Reshaping a helical minibinder against a LytTR-type domain

The surface our binder covers is a patch of strands and neighbouring loops on an HTH LytTR-type domain-containing protein from Spirosomataceae. A tyrosine and an isoleucine offer nonpolar surface, with acidic and uncharged polar residues around them. The binder is a helical miniprotein of 82 residues. All the structures and changes in binding we discuss are predictions, and none has been measured.

The target: MTAEIRLIGKRHVKPSEIVLLKADANYTEVSMEDGEQIIISKTLKEMEKTFTQYSFFRTHKSYMVNLDHISSIQMNGATKTVRLKNNLNAEISRRRKDAFLLAVRSRA

The starting binder: NQEESEEESEEEREEREKRERKVVEHLHKKLKRKKKKGKAHEISRRKLIAMLNFVLDFLEEVGDDKLAMELIQLVLRILAAQ

The predicted pose of the binder on its target:
């Protein structure tokens, strides 16, 4: 049984199909597992409410990642990043680093 | 298990339309600026297609909007140049 999430209007997707959500100005870009990108007229904060019950983590003001699609975590350098499926990347803010690492480790 | 009605109220629909219109306005301004600076090629094909789909969905609901039609033409012109 696979639950679906309503993104906007009549568009529904399975949580597993989403790799990354990125805030961009007054909209959110949703990057899908199949390579599609969807523009949603909701803020990332609003989208976060929908995803609280799934394996997503807000790594940064501008990024929310699907923990099930992490390929690697790069903590070397000034900017900490996480690499995801389809060679996508998201930043990890300094303030969220420890919580992010805990969330990742609790799943291993 | 929180299943809520997926039915959108009229008030929610009107608020969504207002937000979508602002996104159309933003995207139009952004693309015109990029084209003026000769930087339209920096926008990925994937993002251009996402913009096109967004605007087409918007037009399906509102029927006719001059700015949205201008945005469609601009996106298609940039895609053709790639």
């Amino acid at each position: 049984m696979t639950a679906e999430i309503r993104l906007i209007g009549k568009r529904h997707v399975k949580p597993s199909e989403i790799v990354l959500l990125k805030a961009d100005a007054n909209y959110t870009e949703v990057s899908m597992e199949d390579g599609e990108q969807i523009i949603i007229s909701k803020t990332l904060k609003e989208m976060e409410k929908t995803f609280t019950q799934y394996s997503f983590f807000r790594t940064h003001k501008s990024y929310m990642v699907n923990l099930d699609h992490i390929s690697s975590i790069q903590m070397n350098g000034a900017t900490k990043t996480v690499r995801l499926k389809n060679n996508l990347n998201a930043e990890i803010s300094r303030r969220r680093k420890d919580a992010f690492l805990l969330a990742v480790r609790s799943r291993a | 298990n929180q299943e809520e009605s997926e039915e959108e109220s009229e008030e929610e629909r009107e608020e969504r339309e207002k937000r979508e219109r602002k996104v159309v306005e933003h995207l139009h301004k952004k693309l015109k600026r990029k084209k003026k600076k000769g930087k339209a090629h920096e926008i990925s094909r994937r993002k251009l297609i996402a913009m096109l789909n967004f605007v087409l969905d918007f037009l399906e609901e509102v029927g006719d909007d001059k700015l949205a039609m201008e945005l469609i033409q601009l996106v298609l012109r940039i895609l053709a140049a790639q």

The binder's first helix lies across the target's Ala25, Asn26, Tyr27 and Ser41, and its second meets Gly35, Gln37 and Ile39. Both reach toward the target's Asp24. Each round mutates the working design, the best so far, and is judged against it. Mutations always refer to the binder.

Round 1. We begin with Lys22Phe/Phe54Leu. The backbone of Lys22 hydrogen-bonds to the target's Asn26, while Phe54 rests on its Ile39 and Ser41. The variant is a much poorer predicted binder, and we keep the starting design. No reliable complex emerges. Leucine may cover less surface than the aromatic ring did, though either mutation could be responsible.

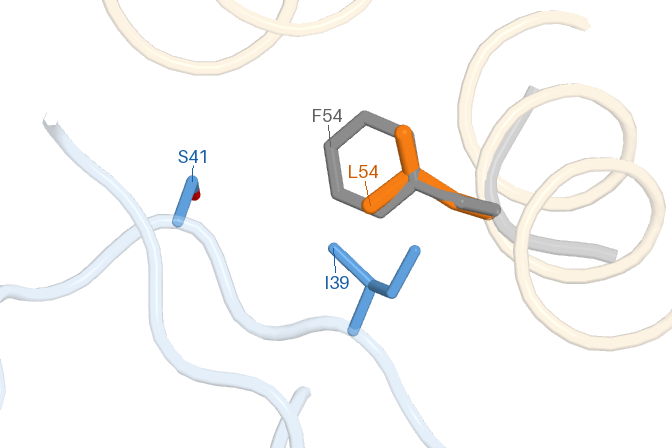
Phe54Leu beside the target's Ile39 and Ser41, with the old side chain in gray, the new one in orange and target residues in blue. These views use one predicted model apiece and draw its polar contacts as dashes; some don't hold up in repeat predictions, and the text doesn't count them.

Round 2. Next comes Val23Thr/Lys30Phe. Val23 sits against the target's Asn26, Tyr27 and Ser41, and Lys30 forms a salt bridge with its Asp24. This pair is expected to help, and it becomes the working design. Thr23 still touches Tyr27 and now hydrogen-bonds to Asn26 and Ser41, while Phe30 makes no lasting contact. The binder's Leu27 also reaches target Ile39, and Lys22 loses its backbone bond. Threonine has roughly valine's shape but carries a hydroxyl, which plausibly suits this polar spot, although the two mutations cannot be separated.

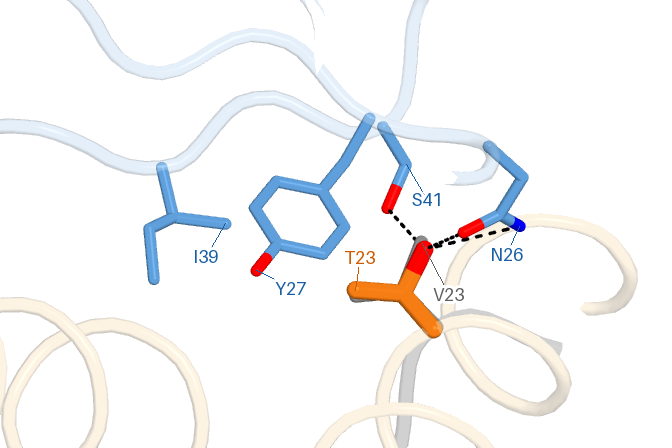
Val23Thr among the target's Asn26, Tyr27, Ile39 and Ser41.

Round 3. In Glu6Trp/Lys22Gln, we replace a loop glutamate that pairs with the target's Arg6 and a lysine that now only grazes its Asn26. The result ranks lower. Trp6 finds no stable partner, and Gln22 remains marginal. The lost salt bridge is the visible difference, but that does not establish it as the cause.

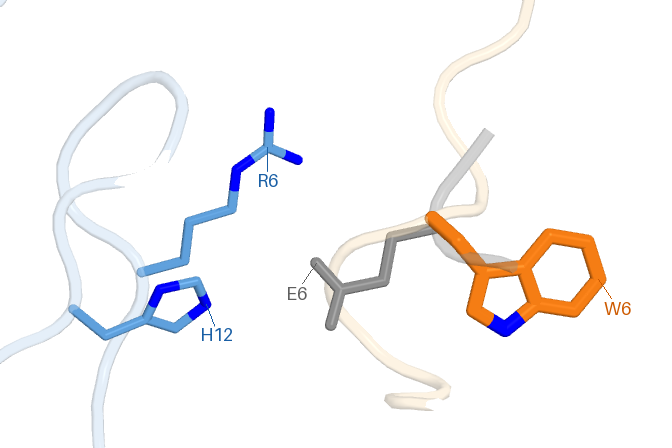
Glu6Trp with the target's Arg6 and His12.

Round 4. Thr23His/His26Tyr alters both the threonine bonded to the target's Asn26 and Ser41 and the histidine resting on its Ala25. We get what is expected to be a far weaker binder, with no dependable placement on the target. Both side chains grow, so crowding against the target's loops is a reasonable guess.

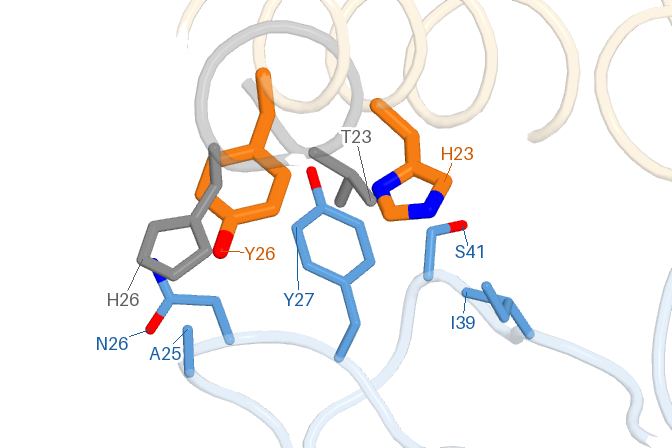
Thr23His/His26Tyr near the target's Ala25, Asn26, Tyr27 and Ser41.

Round 5. Now consider Arg19His/Lys47His. Arg19 hydrogen-bonds to the backbone of target Ser41. Lys47 makes salt bridges with target Asp24 and Glu29, and bonds to Gln37 through its own backbone. The variant ranks far lower, and its position on the target is uncertain. Histidine is shorter and mostly uncharged, so it probably substitutes poorly for these long, positive side chains.

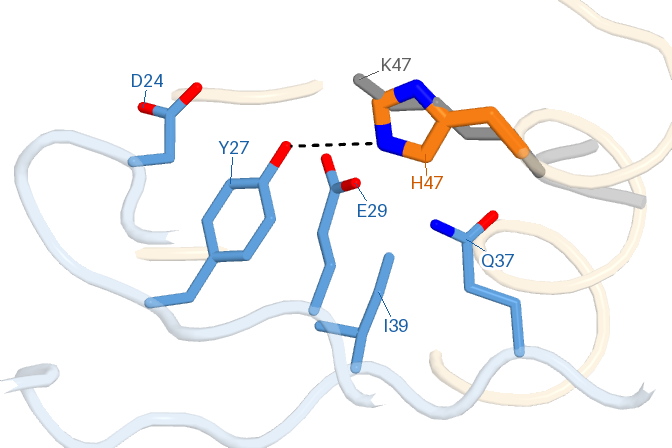
Lys47His with the target's Asp24, Glu29 and Gln37.

Round 6. With Glu20Leu/Leu27Asn, we change a glutamate that just brushes target Ser41 and a leucine that lies on target Tyr27 and Ile39. These mutations are expected to hurt badly. There is no trustworthy complex to inspect, but a polar amide seems a poor match for the nonpolar surface that Leu27 covers.

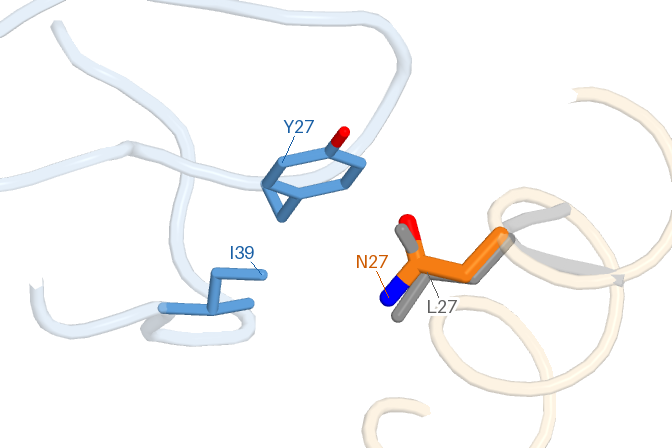
Leu27Asn, overlaid on the working design's pose, with the target's Tyr27 and Ile39.

Round 7. Asn1Gln/Lys47Leu combines a terminal residue that has no regular target contact with the lysine that pairs with target Asp24 and Glu29. This is a much poorer predicted binder. Leu47 still touches Glu29 and keeps the backbone bond to Gln37, but both salt bridges vanish, as does the bond from binder Arg19 to target Ser41. Since Gln1 stays uninvolved, removing the positive charge beside two carboxylates is the likelier explanation.

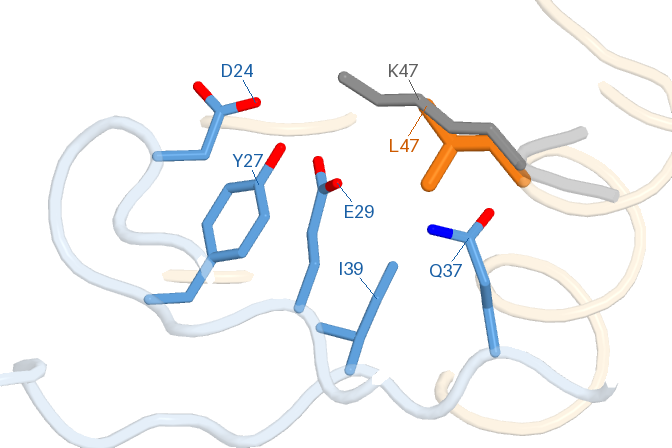
Lys47Leu with the target's Asp24, Glu29 and Gln37.

Round 8. Arg19Tyr/Arg46Ser replaces two arginines. Arg19 bonds to the backbone of target Ser41, and Arg46 bonds to the backbone of target Gly35 while lying against Gly35 and Gln37. The ranking drops steeply, and no convincing binding arrangement is found. Tyrosine and serine can both donate hydrogen bonds, but perhaps not from the positions these backbone groups require.

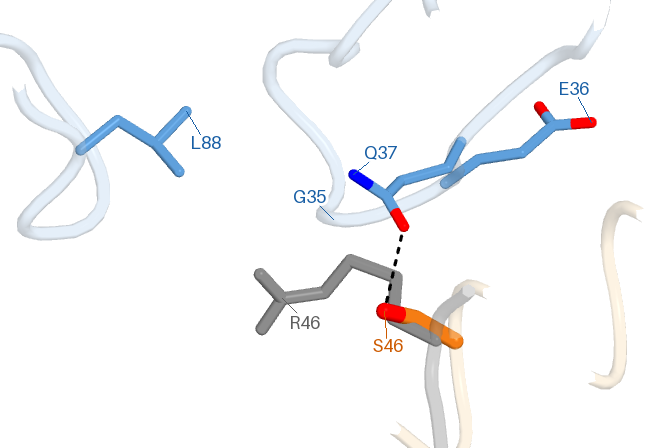
Arg46Ser near the target's Gly35, Glu36 and Gln37.

Round 9. We turn to Thr23Ile/Leu27Phe. Thr23 bonds to target Asn26 and Ser41, and both old residues touch target Tyr27, with Leu27 also on Ile39. The variant is expected to be a weaker binder. Ile23 touches Tyr27 and Ser41 without the hydrogen bonds. Phe27 keeps leucine's partners, but the binder's Met51 loses Ile39. The missing hydroxyl, the bulkier ring or both may be to blame.

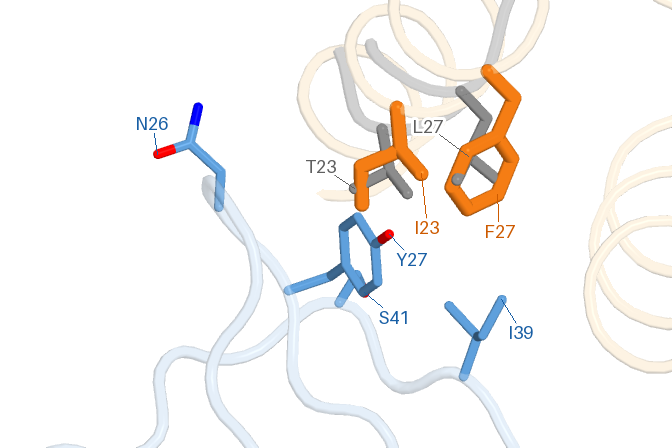
Thr23Ile/Leu27Phe among the target's Asn26, Tyr27, Ile39 and Ser41.

Round 10. In Ser5Tyr/Lys22Ala/Leu27Ile, the serine has no persistent contact, the lysine skims target Asn26, and the leucine spans target Tyr27 and Ile39. Together they give a poorer predicted binder. Tyr5 and Ala22 add nothing at the interface, and Ile27 keeps Tyr27 but lets go of Ile39. Binder Arg19 gains a bond from its backbone to target Ser41. Isoleucine branches closer to the backbone than leucine, which may spoil its reach across the patch.

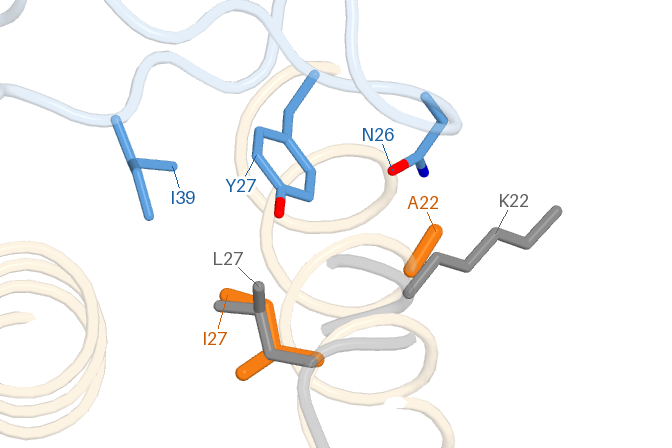
Leu27Ile and Lys22Ala with the target's Asn26, Tyr27 and Ile39.

Round 11. Arg19Asn/Leu27Gln revisits the arginine bonded to the backbone of target Ser41 and the leucine on target Tyr27 and Ile39. The pair is expected to hurt severely, and the binder cannot be placed with confidence. Asparagine may be too short at 19, while glutamine again brings a polar amide to a nonpolar surface.

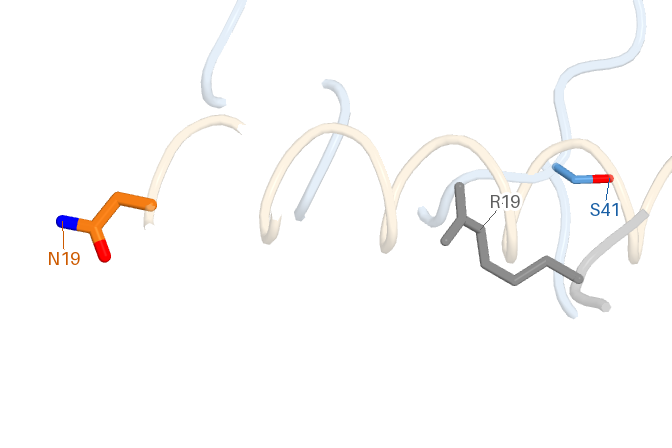
Arg19Asn, overlaid on the working design's pose, with the target's Ser41.

Round 12. Glu6Ile/Glu20Ala removes two acids, one paired with target Arg6 and one lightly touching target Ser41. It ranks lower than the working design. Ile6 has no settled contact, Ala20 stays peripheral, and binder Thr23 loses its hydrogen bond to Ser41. That indirect loss may matter, though the contacts do not reveal which mutation causes it.

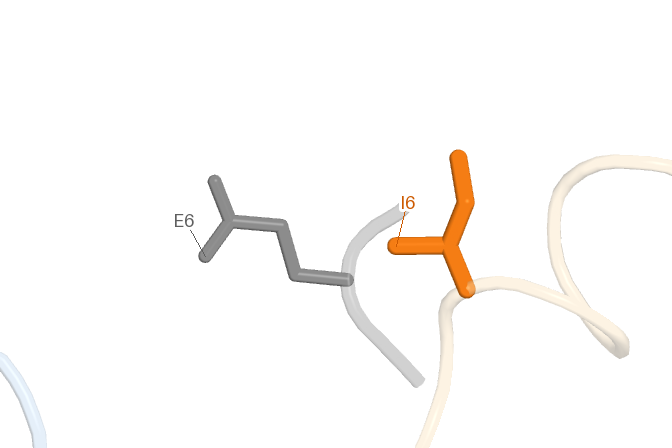
Glu6Ile, with the earlier binder overlaid on the new pose and no target residue close enough to draw.

Round 13. The mutations here are Glu6Asp/Arg46Phe. Glu6 pairs with target Arg6, and Arg46 meets target Gln37 and bonds to the backbone of Gly35. A weaker binder is expected. Asp6 keeps the charge but not the salt bridge. Phe46 still lies against Gly35 and Gln37, yet its ring cannot donate the hydrogen bond, which may account for some of the decline.

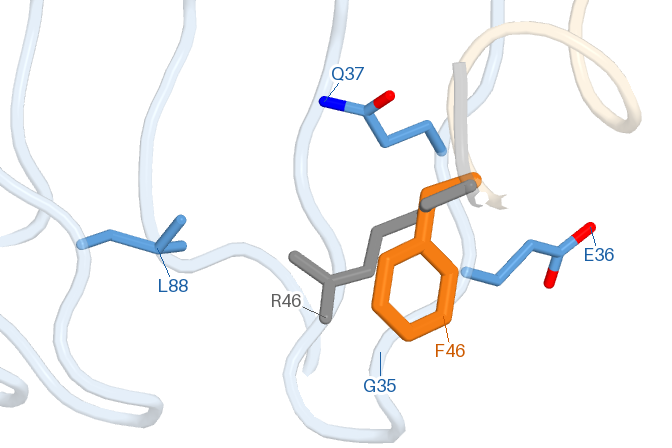
Arg46Phe near the target's Gly35, Glu36 and Gln37.

Round 14. Take Thr23Ala/Lys47Leu/Leu74Ile. Thr23 bonds to target Asn26 and Ser41, Lys47 pairs with target Asp24 and Glu29, and Leu74, in the third helix, has no sustained target contact. This variant ranks far lower and yields no credible complex. Stripping polar contacts from both interface helices is the probable reason.

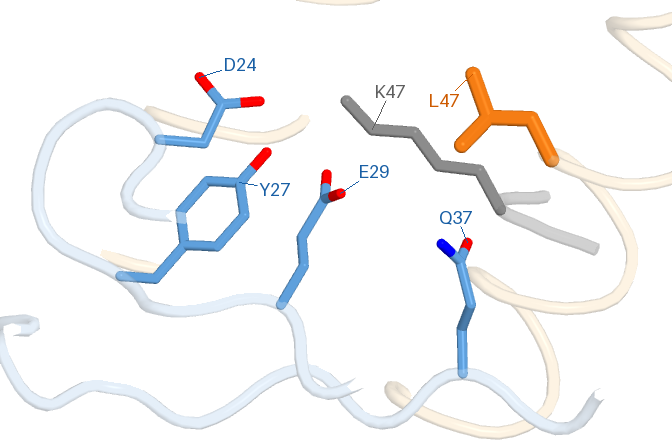
Lys47Leu, overlaid on the working design's pose, with the target's Asp24, Tyr27, Glu29 and Gln37.

Round 15. Glu3Leu/Ala50Lys changes a loop residue with no consistent partner and an alanine tucked against target Gln37 and Ile39. The outcome is a much poorer predicted binder, without a well-defined pose. Alanine lets the helix approach the strand closely, and there may be no room for lysine.

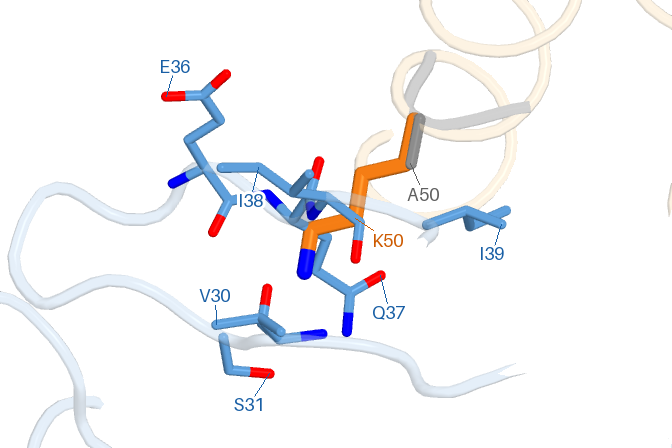
Ala50Lys, overlaid on the working design's pose, near the target's Gln37, Ile38 and Ile39.

Round 16. For His26Asn/Arg46His, recall that His26 rests on target Ala25, while Arg46 touches target Gln37 and bonds to the backbone of Gly35. The combination is expected to hurt greatly. The binder's new Asn26 keeps Ala25 and gains a hydrogen bond to the target's Asn26. His46 lies against Gly35 and Glu36, losing both the backbone bond and Gln37. Those losses may outweigh the new bond, though they do not clearly explain so large a drop.

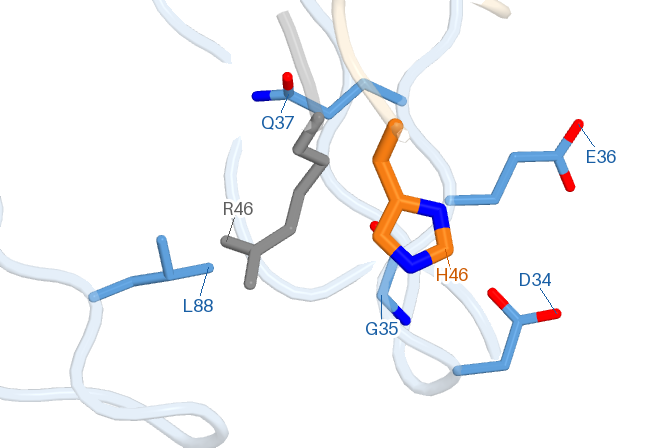
Arg46His near the target's Gly35, Glu36 and Gln37.

Round 17. Glu4Ala/Glu6Pro/Arg46Asn replaces a glutamate with no steady partner, the glutamate paired with target Arg6, and the arginine on target Gly35 and Gln37. This is a better predicted binder, and we carry it forward. Ala4 brushes Arg6, and Pro6 has no lasting contact, so that salt bridge is dispensable here. Asn46 preserves both the bond to Gly35's backbone and the contact with Gln37. A compact amide may do this job more economically than arginine, or the altered loop may be responsible.

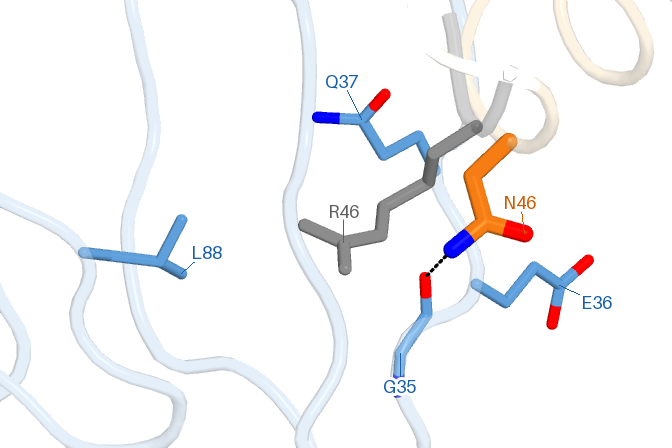
Arg46Asn near the target's Gly35, Glu36 and Gln37.

That variant is the best overall. It carries Glu4Ala/Glu6Pro/Val23Thr/Lys30Phe/Arg46Asn and is expected to be a far stronger binder than the start. In its confidently modelled interface, the binder's opening loop also takes part: Gln2 touches target Ile8 and bonds to the backbone of Ile39, while the backbone of Glu3 bonds to target Arg6.

The final binder: NQEASPEESEEEREEREKRERKTVEHLHKFLKRKKKKGKAHEISRNKLIAMLNFVLDFLEEVGDDKLAMELIQLVLRILAAQ

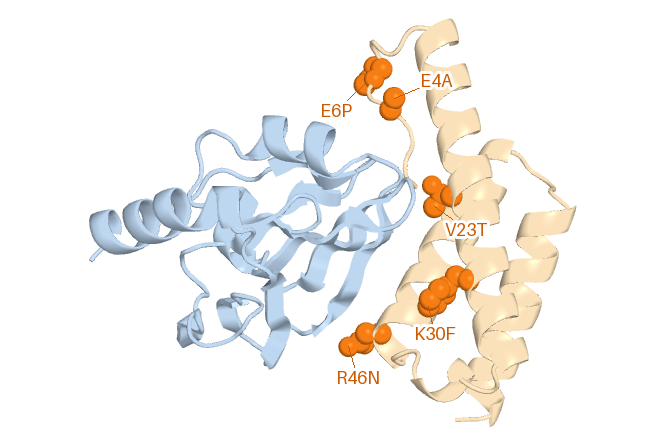
The whole final complex, with the target in pale blue, the binder in pale orange and side chains that differ from the start as orange spheres.

So what does this target want? Because mutations came in groups, our reading of each position is an inference. The predictions favor a nonpolar center, with binder Leu27 spanning target Tyr27 and Ile39, and binder Ala50, Met51 and Phe54 gathered on Ile39. Around it they favor well-placed polar groups on the binder: a small hydroxyl at 23 for target Asn26 and Ser41, arginine at 19 for the Ser41 backbone, lysine at 47 beside Asp24 and Glu29, and asparagine or arginine at 46 for the Gly35 backbone. They also favor keeping binder His26 against target Ala25.

The predictions argue against polar or differently shaped replacements for Leu27, added bulk at 23 or 50, loss of the charge at 47, and side chains at 46 that give up the hydrogen bond. The binder's original salt bridges from positions 6 and 30 can go, as the best predicted design has neither.